User: How can a nanobody grip a surface made largely of strands, where greasy side chains lie among polar groups and backbone that would otherwise bond to water? The target is a Paenibacillus metallophosphoesterase, possibly just one domain of it.

Target: MNMTQPIQEQDRFVQKEGHLVSDMGGEKVMMSIQSGRYYNLGSTGGHIWELIAEERTLAELVDALASEYEIEPEICRVQVVQFLEHLTREGLINVTRGA

Starting nanobody: ELQLVESGGGLVQAGGSLTVSCAASGRIFGFAFMAWSRQAPGKERELVAGIDTNGRAQYADTVKGRFTISRDNAKNTLYLQMNSLKPEDTAMYYCAAVRVRSRGVGEAEVYWGQGTQVTVSG

This is the structural model for those sequences.
């Protein structure tokens, strides 16, 4: 049992294996074999999912997405954190806390 | 209206092989996934294998290396090839077509067949 801590800039995130992803009209839709559950990640969430095919820090994700979508980094950070917290709760990603 | 009809179940000896099929009446192109689930007596239904529109597949750990899911879009048919069958694979096998409409974590629209029984004797 882990106490939940806020996601920090140097925390690292990567996809867990065992999920199937389909691209449906520019949105990513996911099936988790292990949980038997299905998710629509949307287009932006799908982009985050693609970026974490390799292990990425929150800082790296925010930098890439803020640049891509031309939005304020702090606004981007809030949205990315909310999405990553959701994926973590669902057991879809691995989180490694930064040093 | 999508209808799914499974066939090909039966009695098979442990170590044997069996292929079950699922015929779809209606178009399956708009579905994100097709899948096989199974339910043994007294147990909950479990997802066994899934396949996406590009033919990529994922499997439950209990069947990896033994089962292969495939689809034939021209025939509107989903297959599950089951090799090295064990008595614990005995179950009713259900075909599913999965559509996901809500964003984020949520319930999908799942269309189920009536199932086909696979019984593996030792």
């Amino acid at each position: 049992m882990n106490m939940t801590q806020p996601i920090q800039e140097q925390d690292r995130f990567v996809q867990k294996e065992g999920h199937l992803v389909s691209d449906m009209g520019g949105e990513k839709v996911m099936m988790s074999i292990q949980s038997g559950r299905y998710y629509n990640l949307g287009s932006t969430g799908g982009h985050i999912w693609e970026l974490i095919a390799e292990e990425r820090t929150l800082a790296e994700l925010v930098d890439a997405l803020a640049s891509e979508y031309e939005i304020e980094p702090e606004i981007c950070r809030v949205q990315v954190v909310q999405f990553l917290e959701h994926l973590t709760r669902e057991g879809l990603i691995n989180v490694t806390r930064g040093a | 209206e999508l209808q799914l009809v499974e066939s090909g179940g039966g009695l098979v000896q442990a170590g044997g092989s069996l292929t079950v099929s699922c015929a779809a009446s209606g178009r399956i192109f708009g579905f994100a996934f097709m899948a096989w689930s199974r339910q043994a007596p007294g147990k909950e239904r479990e997802l066994v294998a899934g396949i996406d529109t590009n033919g990529r597949a994922q499997y439950a750990d209990t069947v990896k290396g033994r089962f292969t899911i495939s689809r034939d879009n021209a025939k509107n048919t989903l297959y599950l090839q089951m090799n090295s069958l064990k008595p614990e694979d005995t179950a009713m096998y259900y075909c599913a077509a999965v559509r996901v409409r809500s964003r984020g974590v949520g319930e999908a629209e799942v269309y189920w067949g009536q199932g086909t029984q696979v019984t593996v004797s030792g």

Model: In general, it has to cover the nonpolar patches while giving any buried polar group a partner. All the structures and binding outcomes here are computed predictions, with no experimental measurement behind them. Numbering runs sequentially along each chain and follows no antibody scheme.

User: In the binder's CDR3, V105 rests against the target's Y39, H86 and E90. What does V to F at position 105 do?

Model: The variant ranks about level with the start. The ring keeps target H86 and E90 but exchanges Y39 for L41, which may be an even trade.

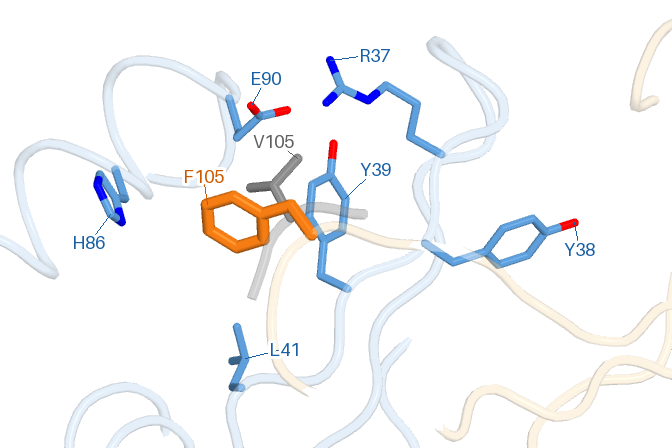
V to F at binder position 105, with the old side chain gray, the new one orange and target residues, including Y39, L41, H86 and E90, blue. In every panel, a dashed line is a polar contact in that particular model; the text goes by what most predictions agree on, which may be fewer bonds.

User: And V to R at position 105, putting a charge by those same neighbours?

Model: Predicted binding is essentially unchanged. Arginine only grazes target N40 and gives up the valine's contacts, which suggests that those contribute little in the starting design.

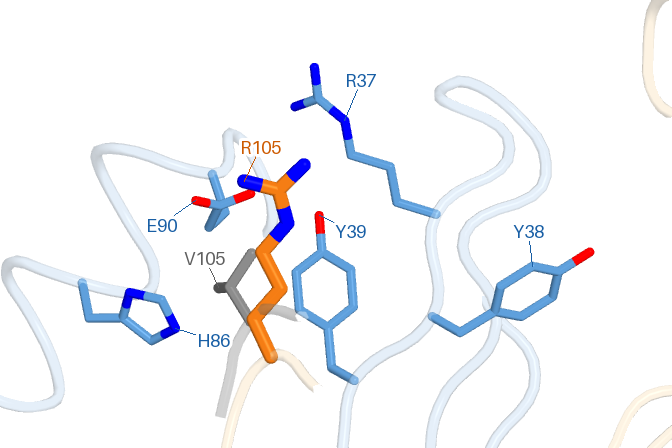
V to R at binder position 105, with target Y39, H86 and E90.

User: The binder's R56, in CDR2, hydrogen-bonds to the backbone of target V21. What about R to I at position 56?

Model: It ranks much the same. Isoleucine cannot make that bond and merely brushes target L20, so the bond appears dispensable.

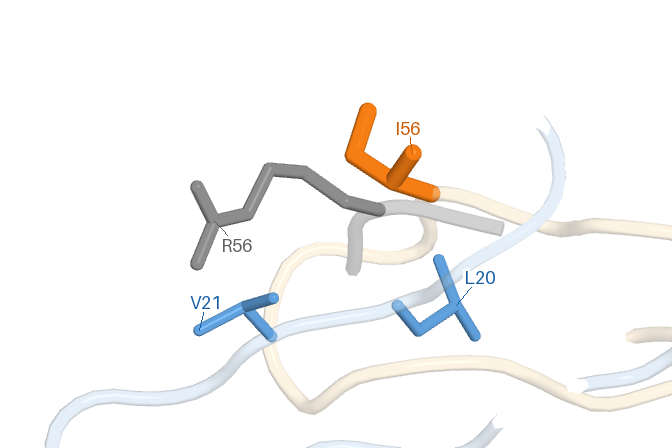
R to I at binder position 56, with target L20 and V21.

User: In CDR1, F33 lies against target L20, V21, S22, V29, M30 and M31. Suppose F to L at position 33 comes with V to Y at position 105, replacing the valine beside Y39, H86 and E90?

Model: Predicted affinity holds steady. L33 keeps the ring's partners except V21, and Y105 meets target L41, F83 and H86. Elsewhere, binder E107 gains a salt bridge to target R37, V100 reaches M24 and A108 reaches Y39, while A32 leaves V29. Leucine seems an adequate nonpolar stand-in, though the two substitutions could be offsetting each other.

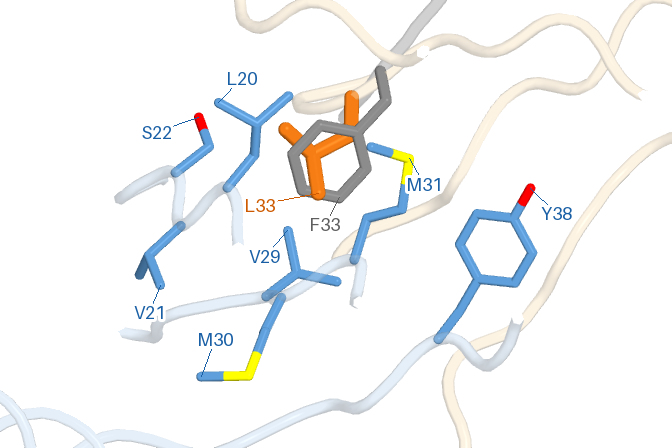
F to L at binder position 33, with target L20, V29, M30 and M31.

User: Back at the arginine that bonds to target V21, how does R to L at position 56 fare?

Model: It ranks neither higher nor lower to speak of. Leucine settles against target L20, but since isoleucine does as well with hardly any contact, this position looks tolerant.

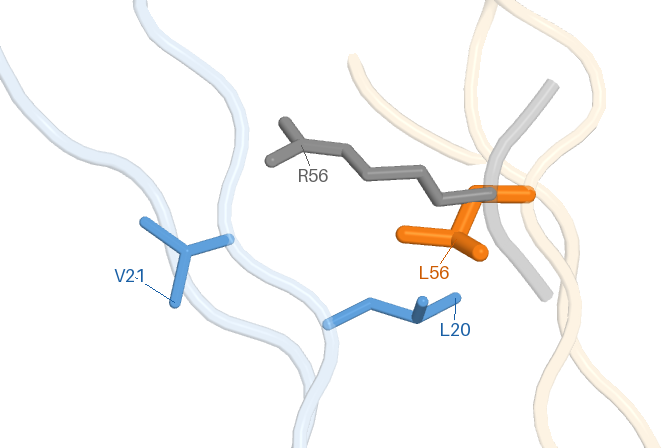
R to L at binder position 56, with target L20 and V21.

User: V100 in CDR3 touches target V29, Y38 and N40. What happens with V to L at position 100?

Model: The variant is predicted to bind about as well as the start. Leucine touches the same residues, and binder A32 loses its backbone hydrogen bond to target S22. The longer side chain apparently finds nothing new to cover.

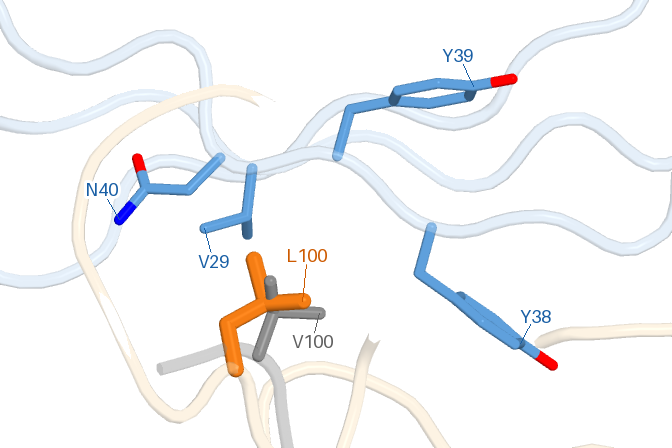
V to L at binder position 100, with target V29, Y38 and N40.

User: D52 in CDR2 only skims target L20, V21 and S22. What of D to L at position 52?

Model: The ranking hardly moves, so the start remains the running best. L52 leans on target L20. Binder F33 trades target V21 for Y38, V100 reaches M24, and the G104 backbone bonds to N40. These shifts seem to bring no net benefit.

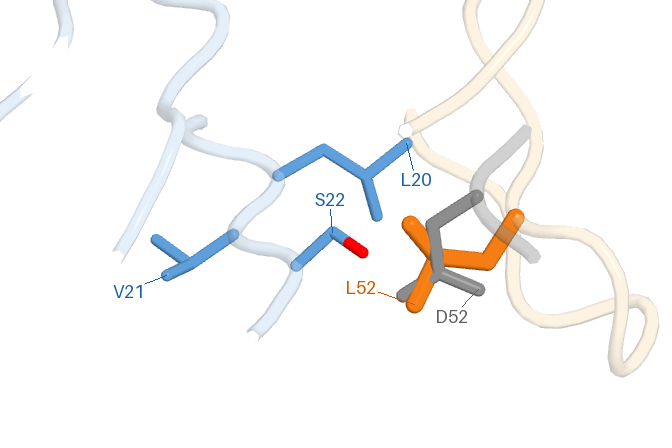
D to L at binder position 52, with target L20, V21 and S22.

User: Take F to S at position 33 with V to D at position 100. The old residues cover the target's patch around L20, V29, M31 and Y38.

Model: Predicted binding is far weaker. The nanobody gets no reliable placement, so there are no new contacts to describe. Putting a small polar group and a charge against a largely greasy patch probably removes important packing, but neither substitution can be blamed alone.

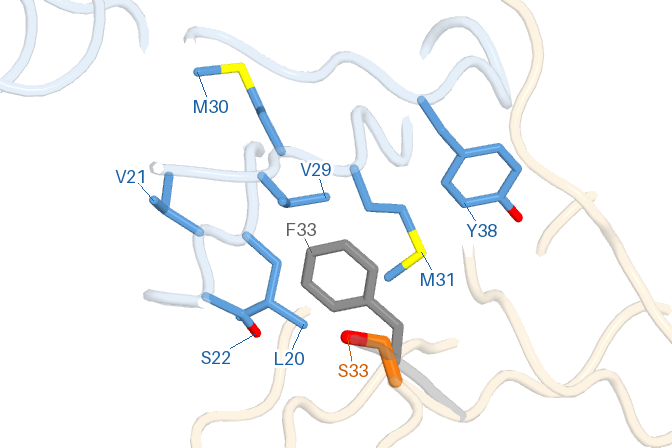
F to S at binder position 33, with the variant laid onto the earlier pose beside target L20, V29, M31 and Y38.

User: Q58 in CDR2 sits against target G18, L20 and I33. What does Q to L at position 58 do?

Model: This variant ranks higher and becomes the running best. Leucine keeps those neighbours and adds target H19. Binder R56 also reaches target L20, V100 reaches M24, and the G104 backbone bonds to N40. A nonpolar side chain probably suits L20 and I33 better than an amide, which is costly to strip of water.

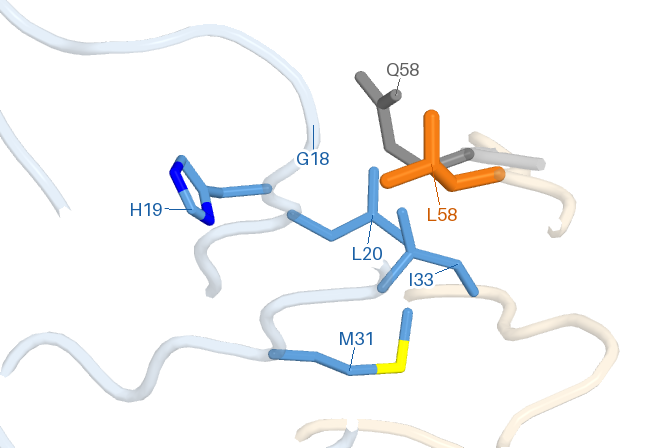
Q to L at binder position 58, with target G18, H19, L20 and I33.

User: With L58 in place, consider A to V at position 32 plus V to F at position 105. A32, in CDR1, touches target M24 and V29 and bonds through its backbone to S22. V105 now lies by target L41 and F83.

Model: Predicted affinity rises, and both substitutions carry forward. V32 keeps M24 and V29 without the S22 bond, while F105 spans L41, F83 and H86. Binder R56 bonds to the backbone of target V21, L58 adds M31, and F33 leaves V21. Fuller nonpolar packing may explain the gain. F105 alone makes no difference in the starting design, but the background has changed, so the credit cannot be divided.

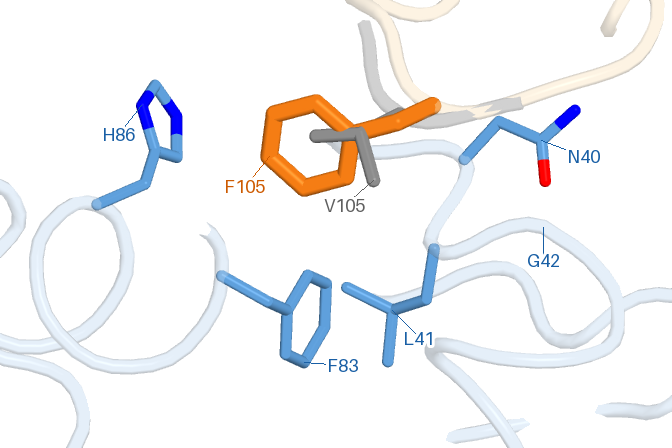
V to F at binder position 105, with target L41, F83 and H86.

User: A108 in CDR3 touches target Y38, and their backbones share a hydrogen bond. How about A to L at position 108?

Model: It is predicted to bind better, and L108 joins the running best. Leucine stretches across target V29, Y38, Y39 and N40. The Y38 backbone bond drops out, as do backbone bonds from binder S102 and G106 to N40 and the contact of binder V100 with V29. Broader coverage of the strands seems to outweigh these losses.

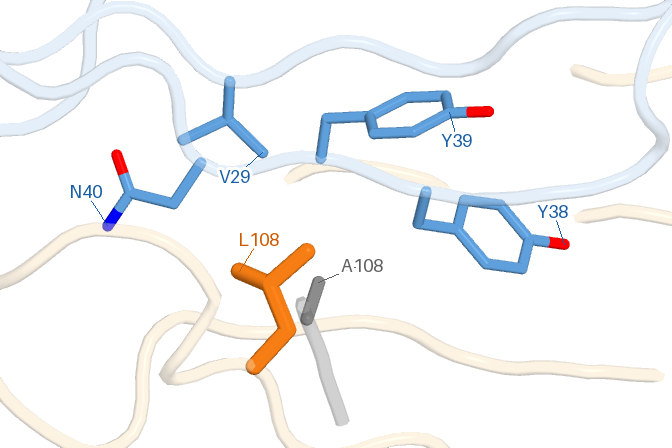
A to L at binder position 108, with target V29, Y38, Y39 and N40.

User: In CDR2, G50 lightly brushes target L20 and M31, while D52 now touches L20 and hydrogen-bonds to S22. What follows from G to P at position 50 with D to F at position 52?

Model: The variant ranks far lower, and no trustworthy pose emerges. Proline may distort the binder's strand, while phenylalanine cannot keep the S22 bond and may crowd the interface. Leucine at 52 is tolerated in the starting design, so losing aspartate may not be the whole explanation.

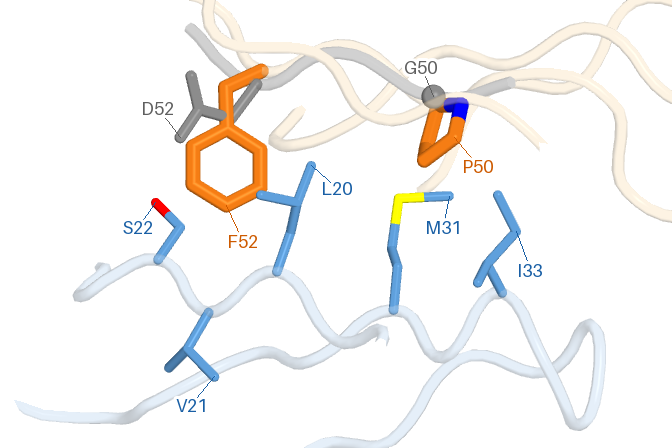
G to P at binder position 50 and D to F at 52, with target L20, S22 and M31.

User: A57 in CDR2 has no consistent contact with the target. What about A to T at position 57?

Model: Predicted binding stays comparable to the running best. Threonine scarcely reaches target L20, probably too little to matter.

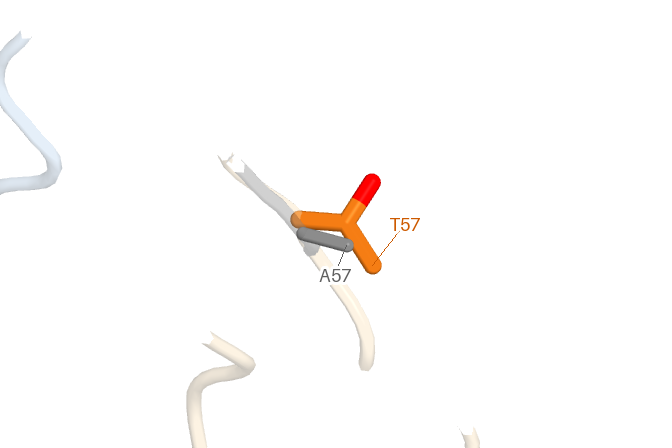
A to T at binder position 57, with no target residue near enough to draw.

User: G106 in CDR3 makes only glancing contact with target N40. And G to Q at position 106?

Model: It ranks about equally, so glycine stays. Binder Q106 and L108 pair their backbones with those of target N40 and Y38 respectively, and E107 lies against target R37 in a salt bridge. The contacts do not explain why no gain follows.

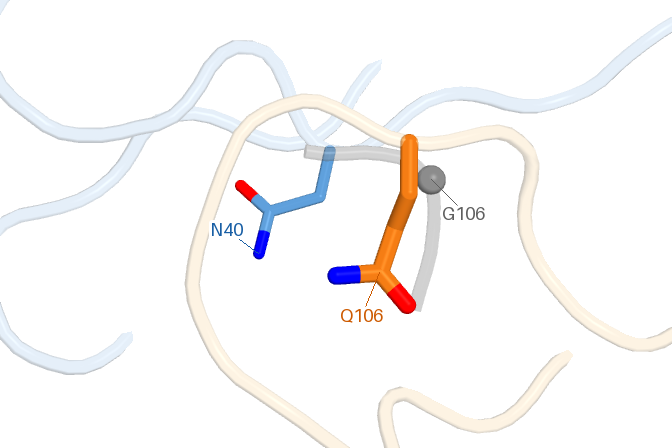
G to Q at binder position 106, with target N40.

User: The binder's L58 covers target G18, H19, L20, M31 and I33. What does L to I at position 58 change?

Model: Predicted affinity is about the same, and leucine is retained. Isoleucine keeps all but M31, suggesting that nonpolar character matters more here than exact branching.

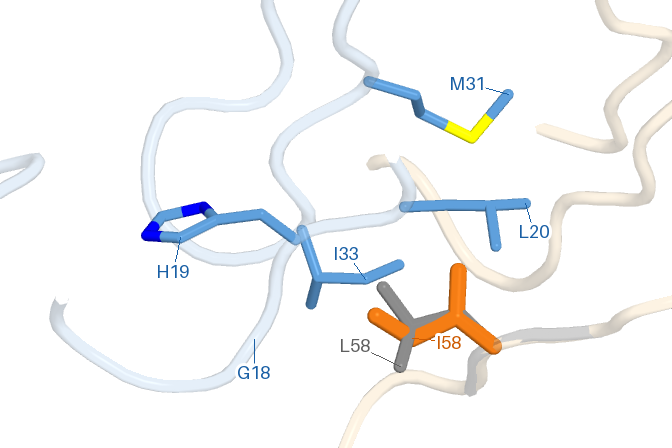
L to I at binder position 58, with target G18, H19, L20, M31 and I33.

User: V110 in CDR3 rests on target Y38. How does V to P at position 110 fare?

Model: Predicted binding is stronger, making this the running best. Proline still rests on Y38. Binder R103 now bonds to the backbone of target G25, G106 pairs backbones with N40, and E107 touches R37. Because proline restricts the backbone, it may hold CDR3 in a shape that fits the target.

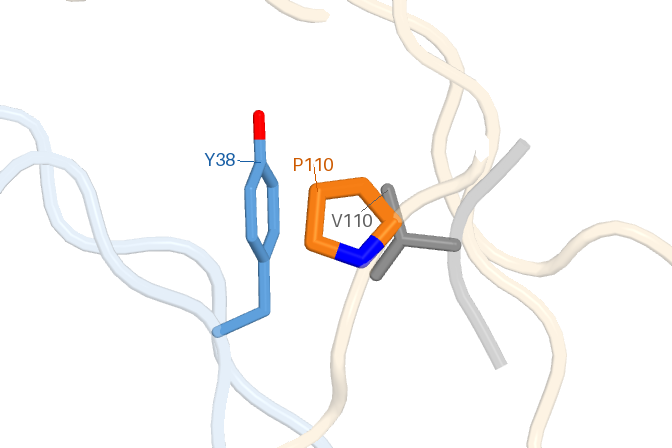
V to P at binder position 110, with target Y38.

User: Which design is best overall, and what does this target want from a binder?

Model: The best carries V32, L58, F105, L108 and P110. It ranks far higher than the start, and its interface is predicted with confidence.

Its sequence: ELQLVESGGGLVQAGGSLTVSCAASGRIFGFVFMAWSRQAPGKERELVAGIDTNGRALYADTVKGRFTISRDNAKNTLYLQMNSLKPEDTAMYYCAAVRVRSRGFGELEPYWGQGTQVTVSG

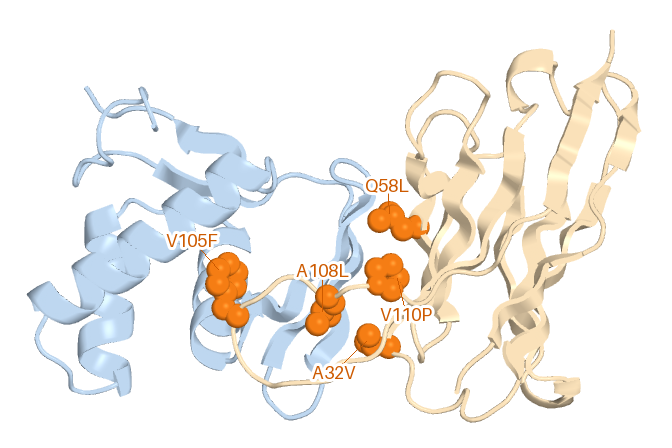
The whole final complex, with the target pale blue, the binder pale orange and side chains that differ from the start as orange spheres.

The predictions favor broad nonpolar coverage of the target's strands. Binder position 33 suits a sizeable hydrophobic side chain over target L20, V29 and M31, flanked by a small one at 32 against M24. Position 58 favors leucine or isoleucine by target L20 and I33. In CDR3, leucine at 108 and proline at 110 are favored around target Y38. F105 extends the interface to the helical F83 and H86, though its benefit appears only together with V32.

Polar contacts accompany this packing: binder D52 and R56 bond to target S22, the CDR3 backbone bonds to Y38 and N40, and E107 pairs with R37. Extra bonds do not necessarily raise predicted affinity, nor does added greasiness at 52, 56 or 100. The combinations to avoid, according to the predictions, are serine at 33 with aspartate at 100, and proline at 50 with phenylalanine at 52.